Designing a minibinder against a Bacteroides DUF4595 protein

The target is a DUF4595 domain-containing protein from Bacteroides. The site combines a largely hydrophobic helical stretch near its N-terminus, roughly K3 to S25, with strands and loops carrying H78, F95 and their neighbors. The binder has 65 residues, arranged as two helices joined by a loop.

Target sequence: MNKKFFIAMLAFALFGMTNVMANTSKDEVVEVSSTNKVTATEYYLEAAGQSGSGLFYSIEFLDSSQRKLKIVTKRGGHVEINCHGHGIVPDDRLFYTADSWTGEIITDEINTEAFTISTSYNEGTSSSTIKYETRYYYIRER

Starting binder: SLEAMVRAMLTIFEQITPLLREVERGDDAELDDEDKELVRSLYPIASRAYNELRRRRIRRARAQQ

The two are predicted to dock like this:
């Protein structure tokens, strides 16, 4: 009975967030702040744990000089990234849906030293056929 | 106030993330097919809006100190 309520809340969240973005300035100016320090910093992923398997087909930096991932997973799959803050770097959370044809996601920048990435997929028709996969990574500099 | 509305919207999205998992339960879900399809179509759009609004909020907080 409360299913319509949940959907109404999703629609409210979408409407509200879109409305707020339309009313705020786009002060995200040029974003190139990470690389212009002249140092050609290169990043790589260090695997630090995994639960489950078979859902993430690849997880790689889109470009090793940027902190953005290219992920390939189940088509239409939903992915959550929990970015683990440390010191003055805060925690963050990001939510993605993989392309329905290619299974690809290009993420926003991950500015934390570590993150957990999770997905699930129902291979059948009941809750007992849902598969889960979680991976834990450090982002390291060359 | 706009800031309070932003916080409320971000919180609402985080609270309804389980709705997506309900869709994934297949025949065990309490949603009918029309509702499942609506969630499937709305969630990717809502999640992109969430990510963008969250980034703007974090950037704004840094700018004020």
């Amino acid at each position: 009975m409360n299913k319509k309520f949940f959907i109404a809340m999703l629609a409210f969240a979408l409407f509200g967030m879109t409305n707020v973005m339309a009313n705020t300035s786009k002060d995200e100016v040029v974003e190139v702040s990470s690389t212009n320090k002249v140092t050609a910093t290169e990043y790589y992923l260090e695997a630090a744990g995994q639960s489950g398997s078979g859902l993430f087909y690849s997880i790689e930096f889109l470009d090793s000089s940027q902190r953005k991932l290219k992920i390939v997973t189940k088509r239409g799959g939903h992915v959550e990234i929990n970015c683990h803050g440390h010191g003055i770097v805060p925690d963050d959370r990001l939510f993605y849906t993989a392309d329905s044809w290619t299974g690809e996601i290009i993420t926003d920048e991950i500015n934390t030293e570590a993150f957990t990435i999770s997905t699930s997929y129902n291979e059948g028709t009941s809750s007992s056929t849902i598969k889960y996969e979680t991976r834990y990574y450090y982002i390291r500099e060359r | 106030s706009l800031e309070a509305m932003v916080r409320a919207m971000l919180t609402i999205f985080e609270q309804i993330t389980p709705l997506l998992r309900e869709v994934e339960r297949g025949d065990d879900a309490e949603l009918d097919d029309e509702d499942k399809e609506l969630v499937r179509s709305l969630y990717p759009i809502a999640s992109r809006a969430y990510n963008e609004l969250r980034r703007r909020r974090i950037r704004r907080a840094r700018a004020q100190q």

All structures and binding effects here come from computation, with nothing measured. Every mutation is in the binder, and each step is compared with the working design, meaning the best one so far.

1. I45A and S47P change two second-helix residues that rest against target L14 and F95, respectively. With both installed, the binder is predicted to be far inferior. No reliable pose emerges. Proline probably disrupts the helix, while alanine offers L14 less surface.

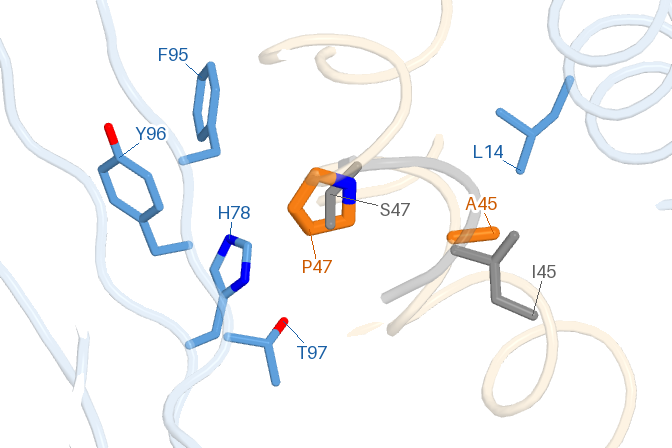
S47P and I45A near target L14 and F95, with old side chains gray, new ones orange and target residues blue. The close-ups each come from a single predicted structure, whose polar contacts are dashed; the discussion ignores those that don't recur across predictions.

2. R21Y replaces an arginine with no consistent target partner, and A46E an alanine lying against target L14. This variant is predicted to bind much less tightly, and its placement is uncertain. Pushing a carboxylate against leucine is a plausible cost, though the tyrosine may also contribute.

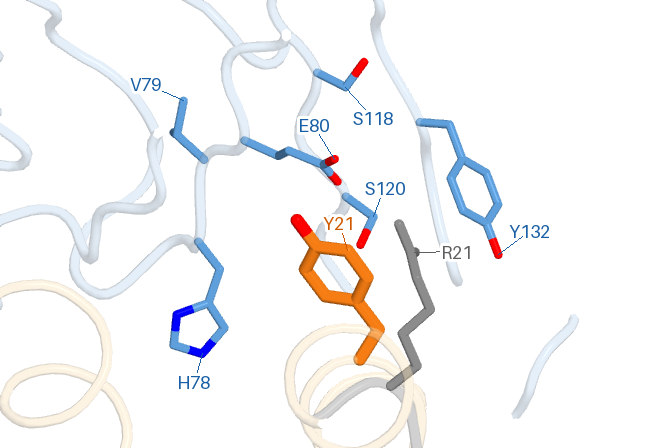
R21Y near target H78, S120 and Y132.

3. E30D shortens a loop residue touching target K3, while I45T alters a contact with target L14. The modelled complex appears far less stable. D30 hardly reaches K3, T45 still meets L14, and binder F13 and L19 lose hydrophobic contacts. Both the shorter reach and threonine's polarity could weaken the hold on the target helix.

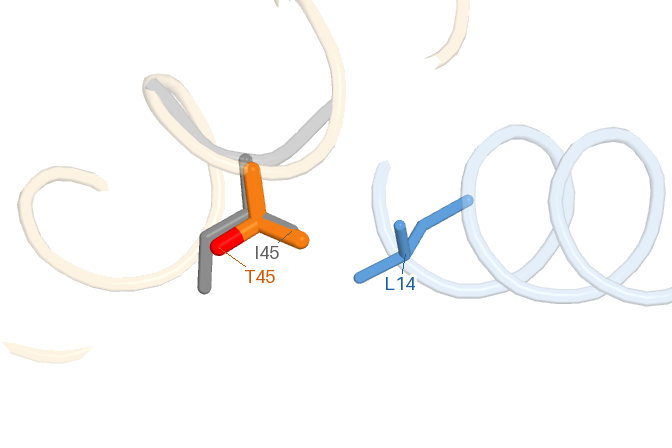
I45T beside target L14.

4. L20H, I45F and N51I change residues touching target H78, L14 and L94, respectively. N51 also hydrogen-bonds to the target's F95 backbone. The computed outcome is strongly negative for binding, with no dependable pose. Isoleucine's side chain cannot make that hydrogen bond, which is one possible cause among three mutations.

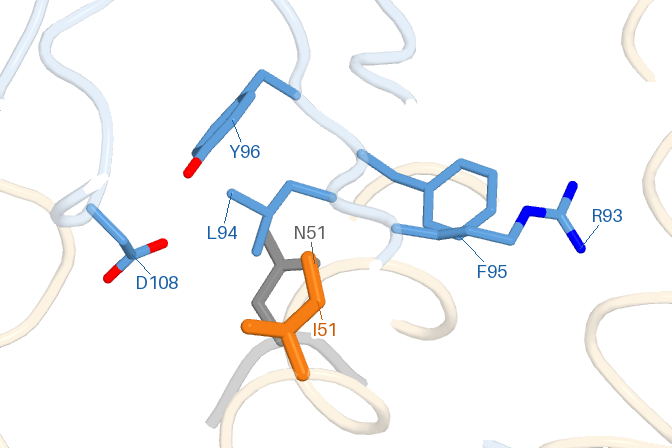
N51I, laid onto the earlier design's pose, near target L94 and F95.

5. A46L enlarges the residue against target L14, and Y50F removes the hydroxyl from a ring contacting target M17 and F95. With these mutations, the complex is expected to be much less stable. The model cannot place the binder with confidence. Crowding at position 46 would explain both this result and step 2, though it is never tested alone.

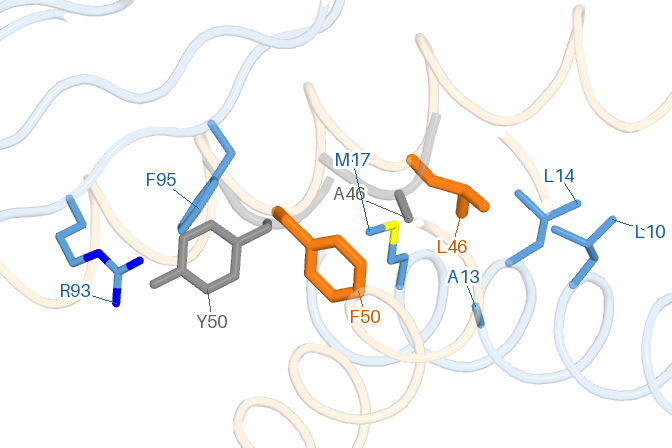
A46L and Y50F near target L14, M17 and F95.

6. D28A removes a loop side chain that touches target S126 and hydrogen-bonds to S127, while L42M changes a contact with target L10. In the model, the pair leaves the binder better at binding, so this becomes the working design. The pose shifts, A28 has no lasting partner, and M42 spans target L10, A11 and L14. Flexible methionine may fit this hydrophobic face better, although releasing the loop could also help.

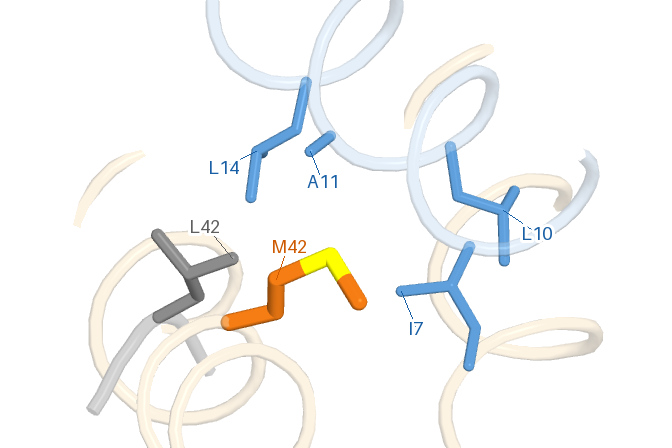
L42M among target I7, L10, A11 and L14.

7. E22Q neutralizes a salt bridge to target K3, and Y43N replaces a ring lying against target H78. The resulting binder is predicted to be far inferior. Both new amides hydrogen-bond to the same partners, which apparently does not make up for the lost charge, the lost ring, or both.

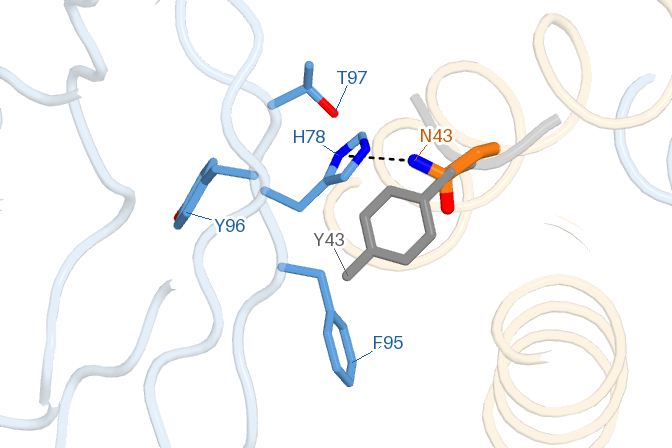
Y43N near target H78 and T97.

8. S47G removes a side chain touching target F95. R57H replaces an arginine that contacts target V89 and hydrogen-bonds to the P90 backbone. This variant is predicted to bind more tightly, and both mutations carry forward. G47 only grazes F95, while H57 keeps V89 and bonds to the I88 backbone instead. Binder E3, V6 and R7 now reach target P90, although binder R54 loses its salt bridge to D92. Smaller residues may let the binder settle closer to this target loop.

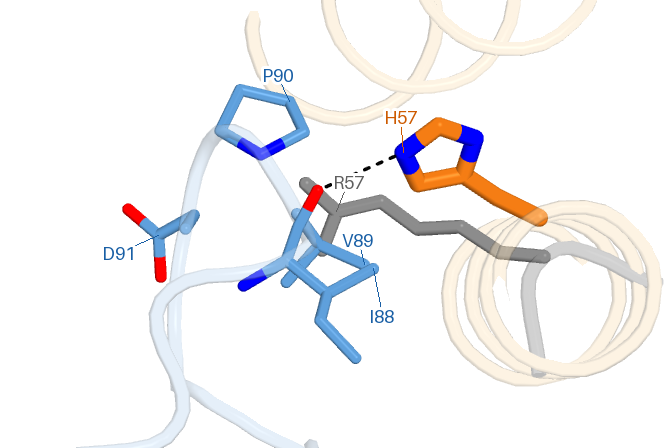
R57H beside target I88, V89 and P90.

9. D32S removes a salt bridge to target K4, and R59A trims a residue with no regular partner. The modelled complex appears about as stable, so the working design stays. Neither new residue holds a target contact, suggesting that this bridge is dispensable.

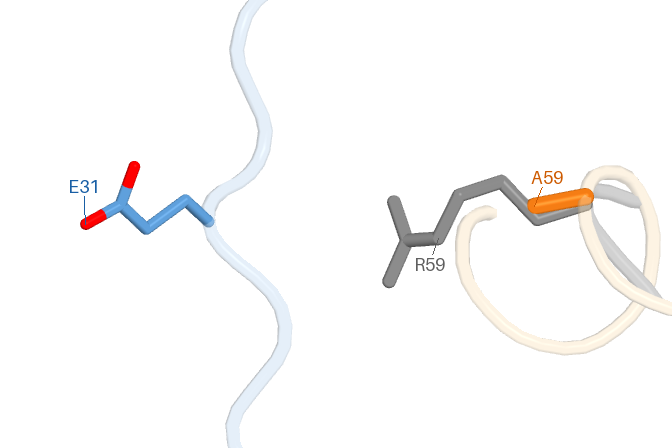
R59A near target E31.

10. E24I changes a residue with a backbone hydrogen bond to target N122, E30R reverses the charge paired with target K3, and Y43D replaces the ring at target H78. The computed effect on binding is sharply negative, and no trustworthy pose results. Repulsion from K3 and the missing ring are both plausible causes.

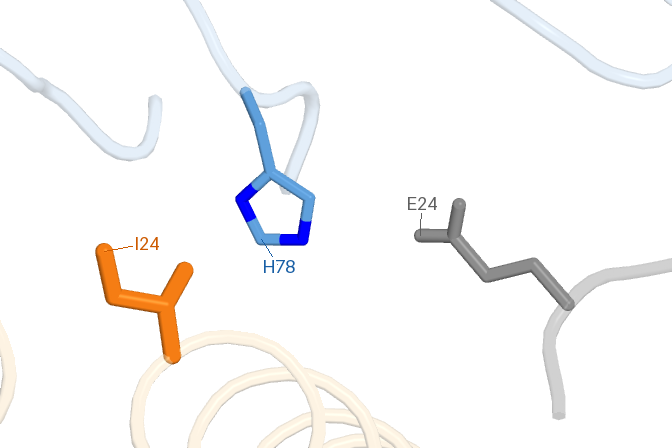
E24I, laid onto the earlier design's pose, near target H78.

11. E24Y and E30A revisit the residues paired with target N122 and K3. The complex is expected to be much less stable. Y24 lies against target H78 and T97, A30 scarcely meets K3, and the pose shifts, giving up contacts with target P90. The ring may displace the binder, and as in steps 3 and 10, position 30 lacks a long acidic side chain.

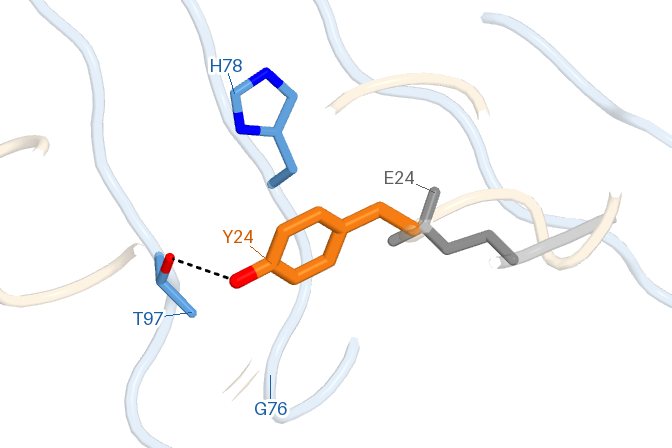
E24Y near target G76, H78 and T97.

12. R21L changes a residue brushing target H78 and S120, N51V the hydrogen-bond partner of the target's F95 backbone, and I58Y a contact with target V89. In the model, they leave the binder far worse at binding, without a credible pose. Losing N51's amide is again a suspect, though it is not isolated.

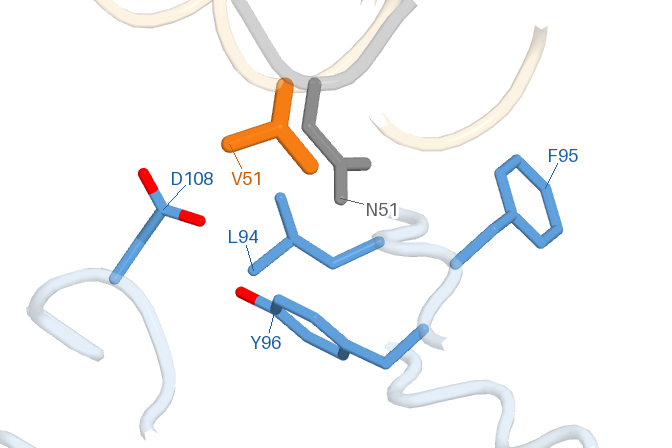
N51V, laid onto the earlier design's pose, near target L94 and F95.

13. E52I and A61V put branched hydrophobic residues at positions touching target M21 and I88, respectively. The binder is predicted to be roughly equivalent, and neither is kept. Both contacts persist, but binder H57 loses its hydrogen bond and binder L38 leaves target A11. Those losses may offset any benefit.

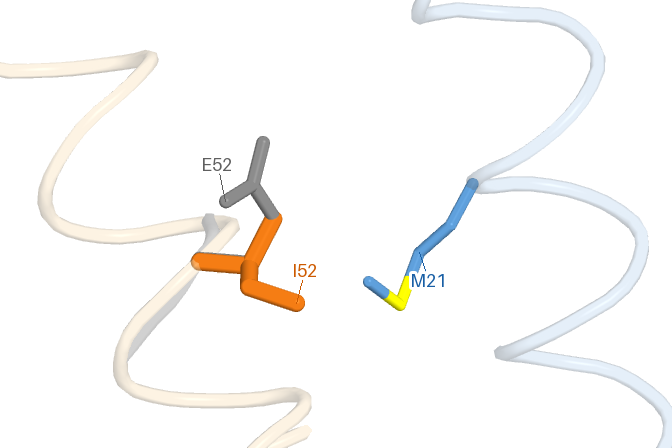
E52I beside target M21.

14. L10E adds charge to a binder residue lying against target D91 and F95. R56L replaces an arginine that touches target S25 and hydrogen-bonds to the M21 backbone, and R59M changes a residue without a steady partner. Predicted binding is much weaker. E10 only skims target R93, L56 hardly reaches S25, M59 stays unengaged, and contacts with target P90 are lost. An acid near D91 and the missing hydrogen bond are both reasonable explanations.

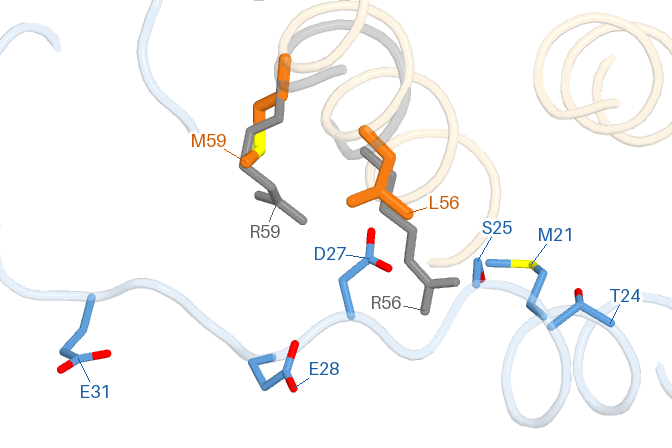
R56L and R59M near target M21, S25 and E28.

15. G47M adds bulk where glycine just grazes target F95, and N51M replaces the amide bonded to that residue's backbone. The modelled complex appears far less stable, and its pose is unresolved. Position 47 may have little room, and methionine cannot stand in for the amide.

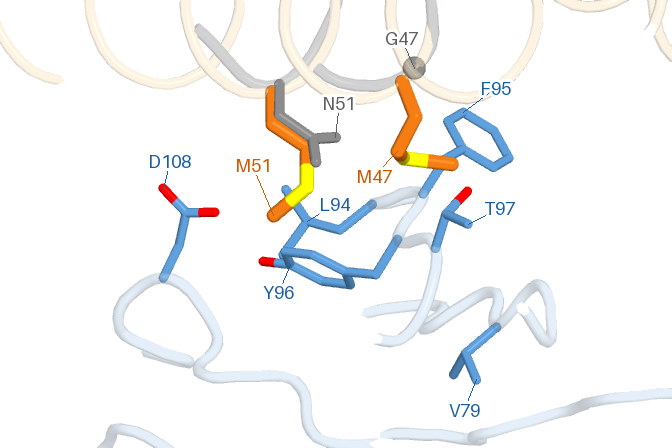
N51M and G47M, laid onto the earlier design's pose, near target L94, F95 and T97.

16. F13R changes a contact with target F95, while L20F and Y43F change two contacts with target H78. The computed outcome is positive for binding, and all three are kept. Each retains its partner, and binder R21 gains a hydrogen bond to target S120. Two phenyl rings may cradle the histidine well, and arginine can lie along an aromatic face, but the credit cannot be divided.

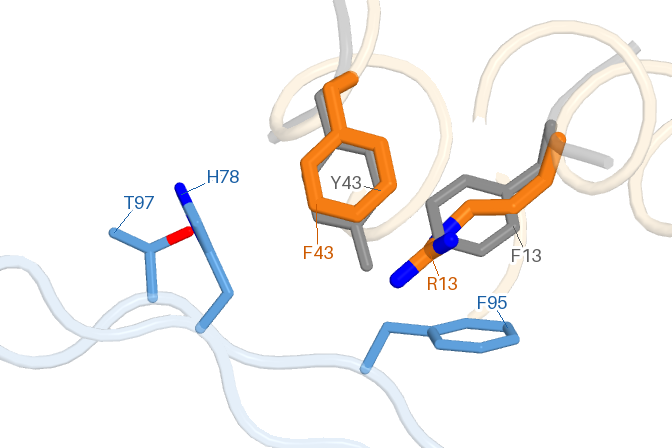
Y43F and F13R near target H78, F95 and T97.

The best design comes from step 16 and carries F13R, L20F, D28A, L42M, Y43F, S47G and R57H. It is predicted to bind far better than the start, with a confidently modelled interface.

Final binder: SLEAMVRAMLTIREQITPLFREVERGDAAELDDEDKELVRSMFPIAGRAYNELRRRHIRRARAQQ

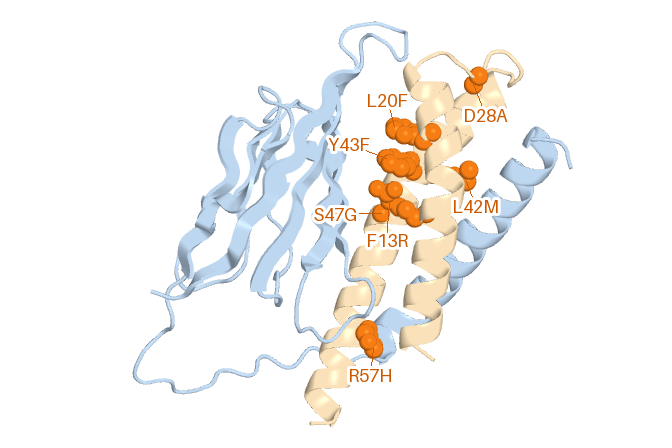
The final complex, with the target pale blue, the binder pale orange and side chains that differ from the start as orange spheres.

So what does this target want? Every step combines mutations, so these preferences are inferences. Along the target helix, the predictions favor hydrophobic coverage of L10, A11 and L14 by binder M42, I45 and a small A46. They also favor acidic E22 and E30 facing target K3, and R56 bonding to the target's M21 backbone.

At the strands, they favor aromatic rings at binder positions 20 and 43 against target H78. Around target F95, they favor binder L10, R13 and Y50, a tiny residue at 47, and N51 for the backbone hydrogen bond. Binder H57 suits the loop at target V89.

The predictions argue against proline or bulk at binder position 47, larger residues at 46, small polar residues at 43, hydrophobic replacements at 51, and shortening or reversing the acid at 30. Positions 32, 52, 59 and 61 look more forgiving.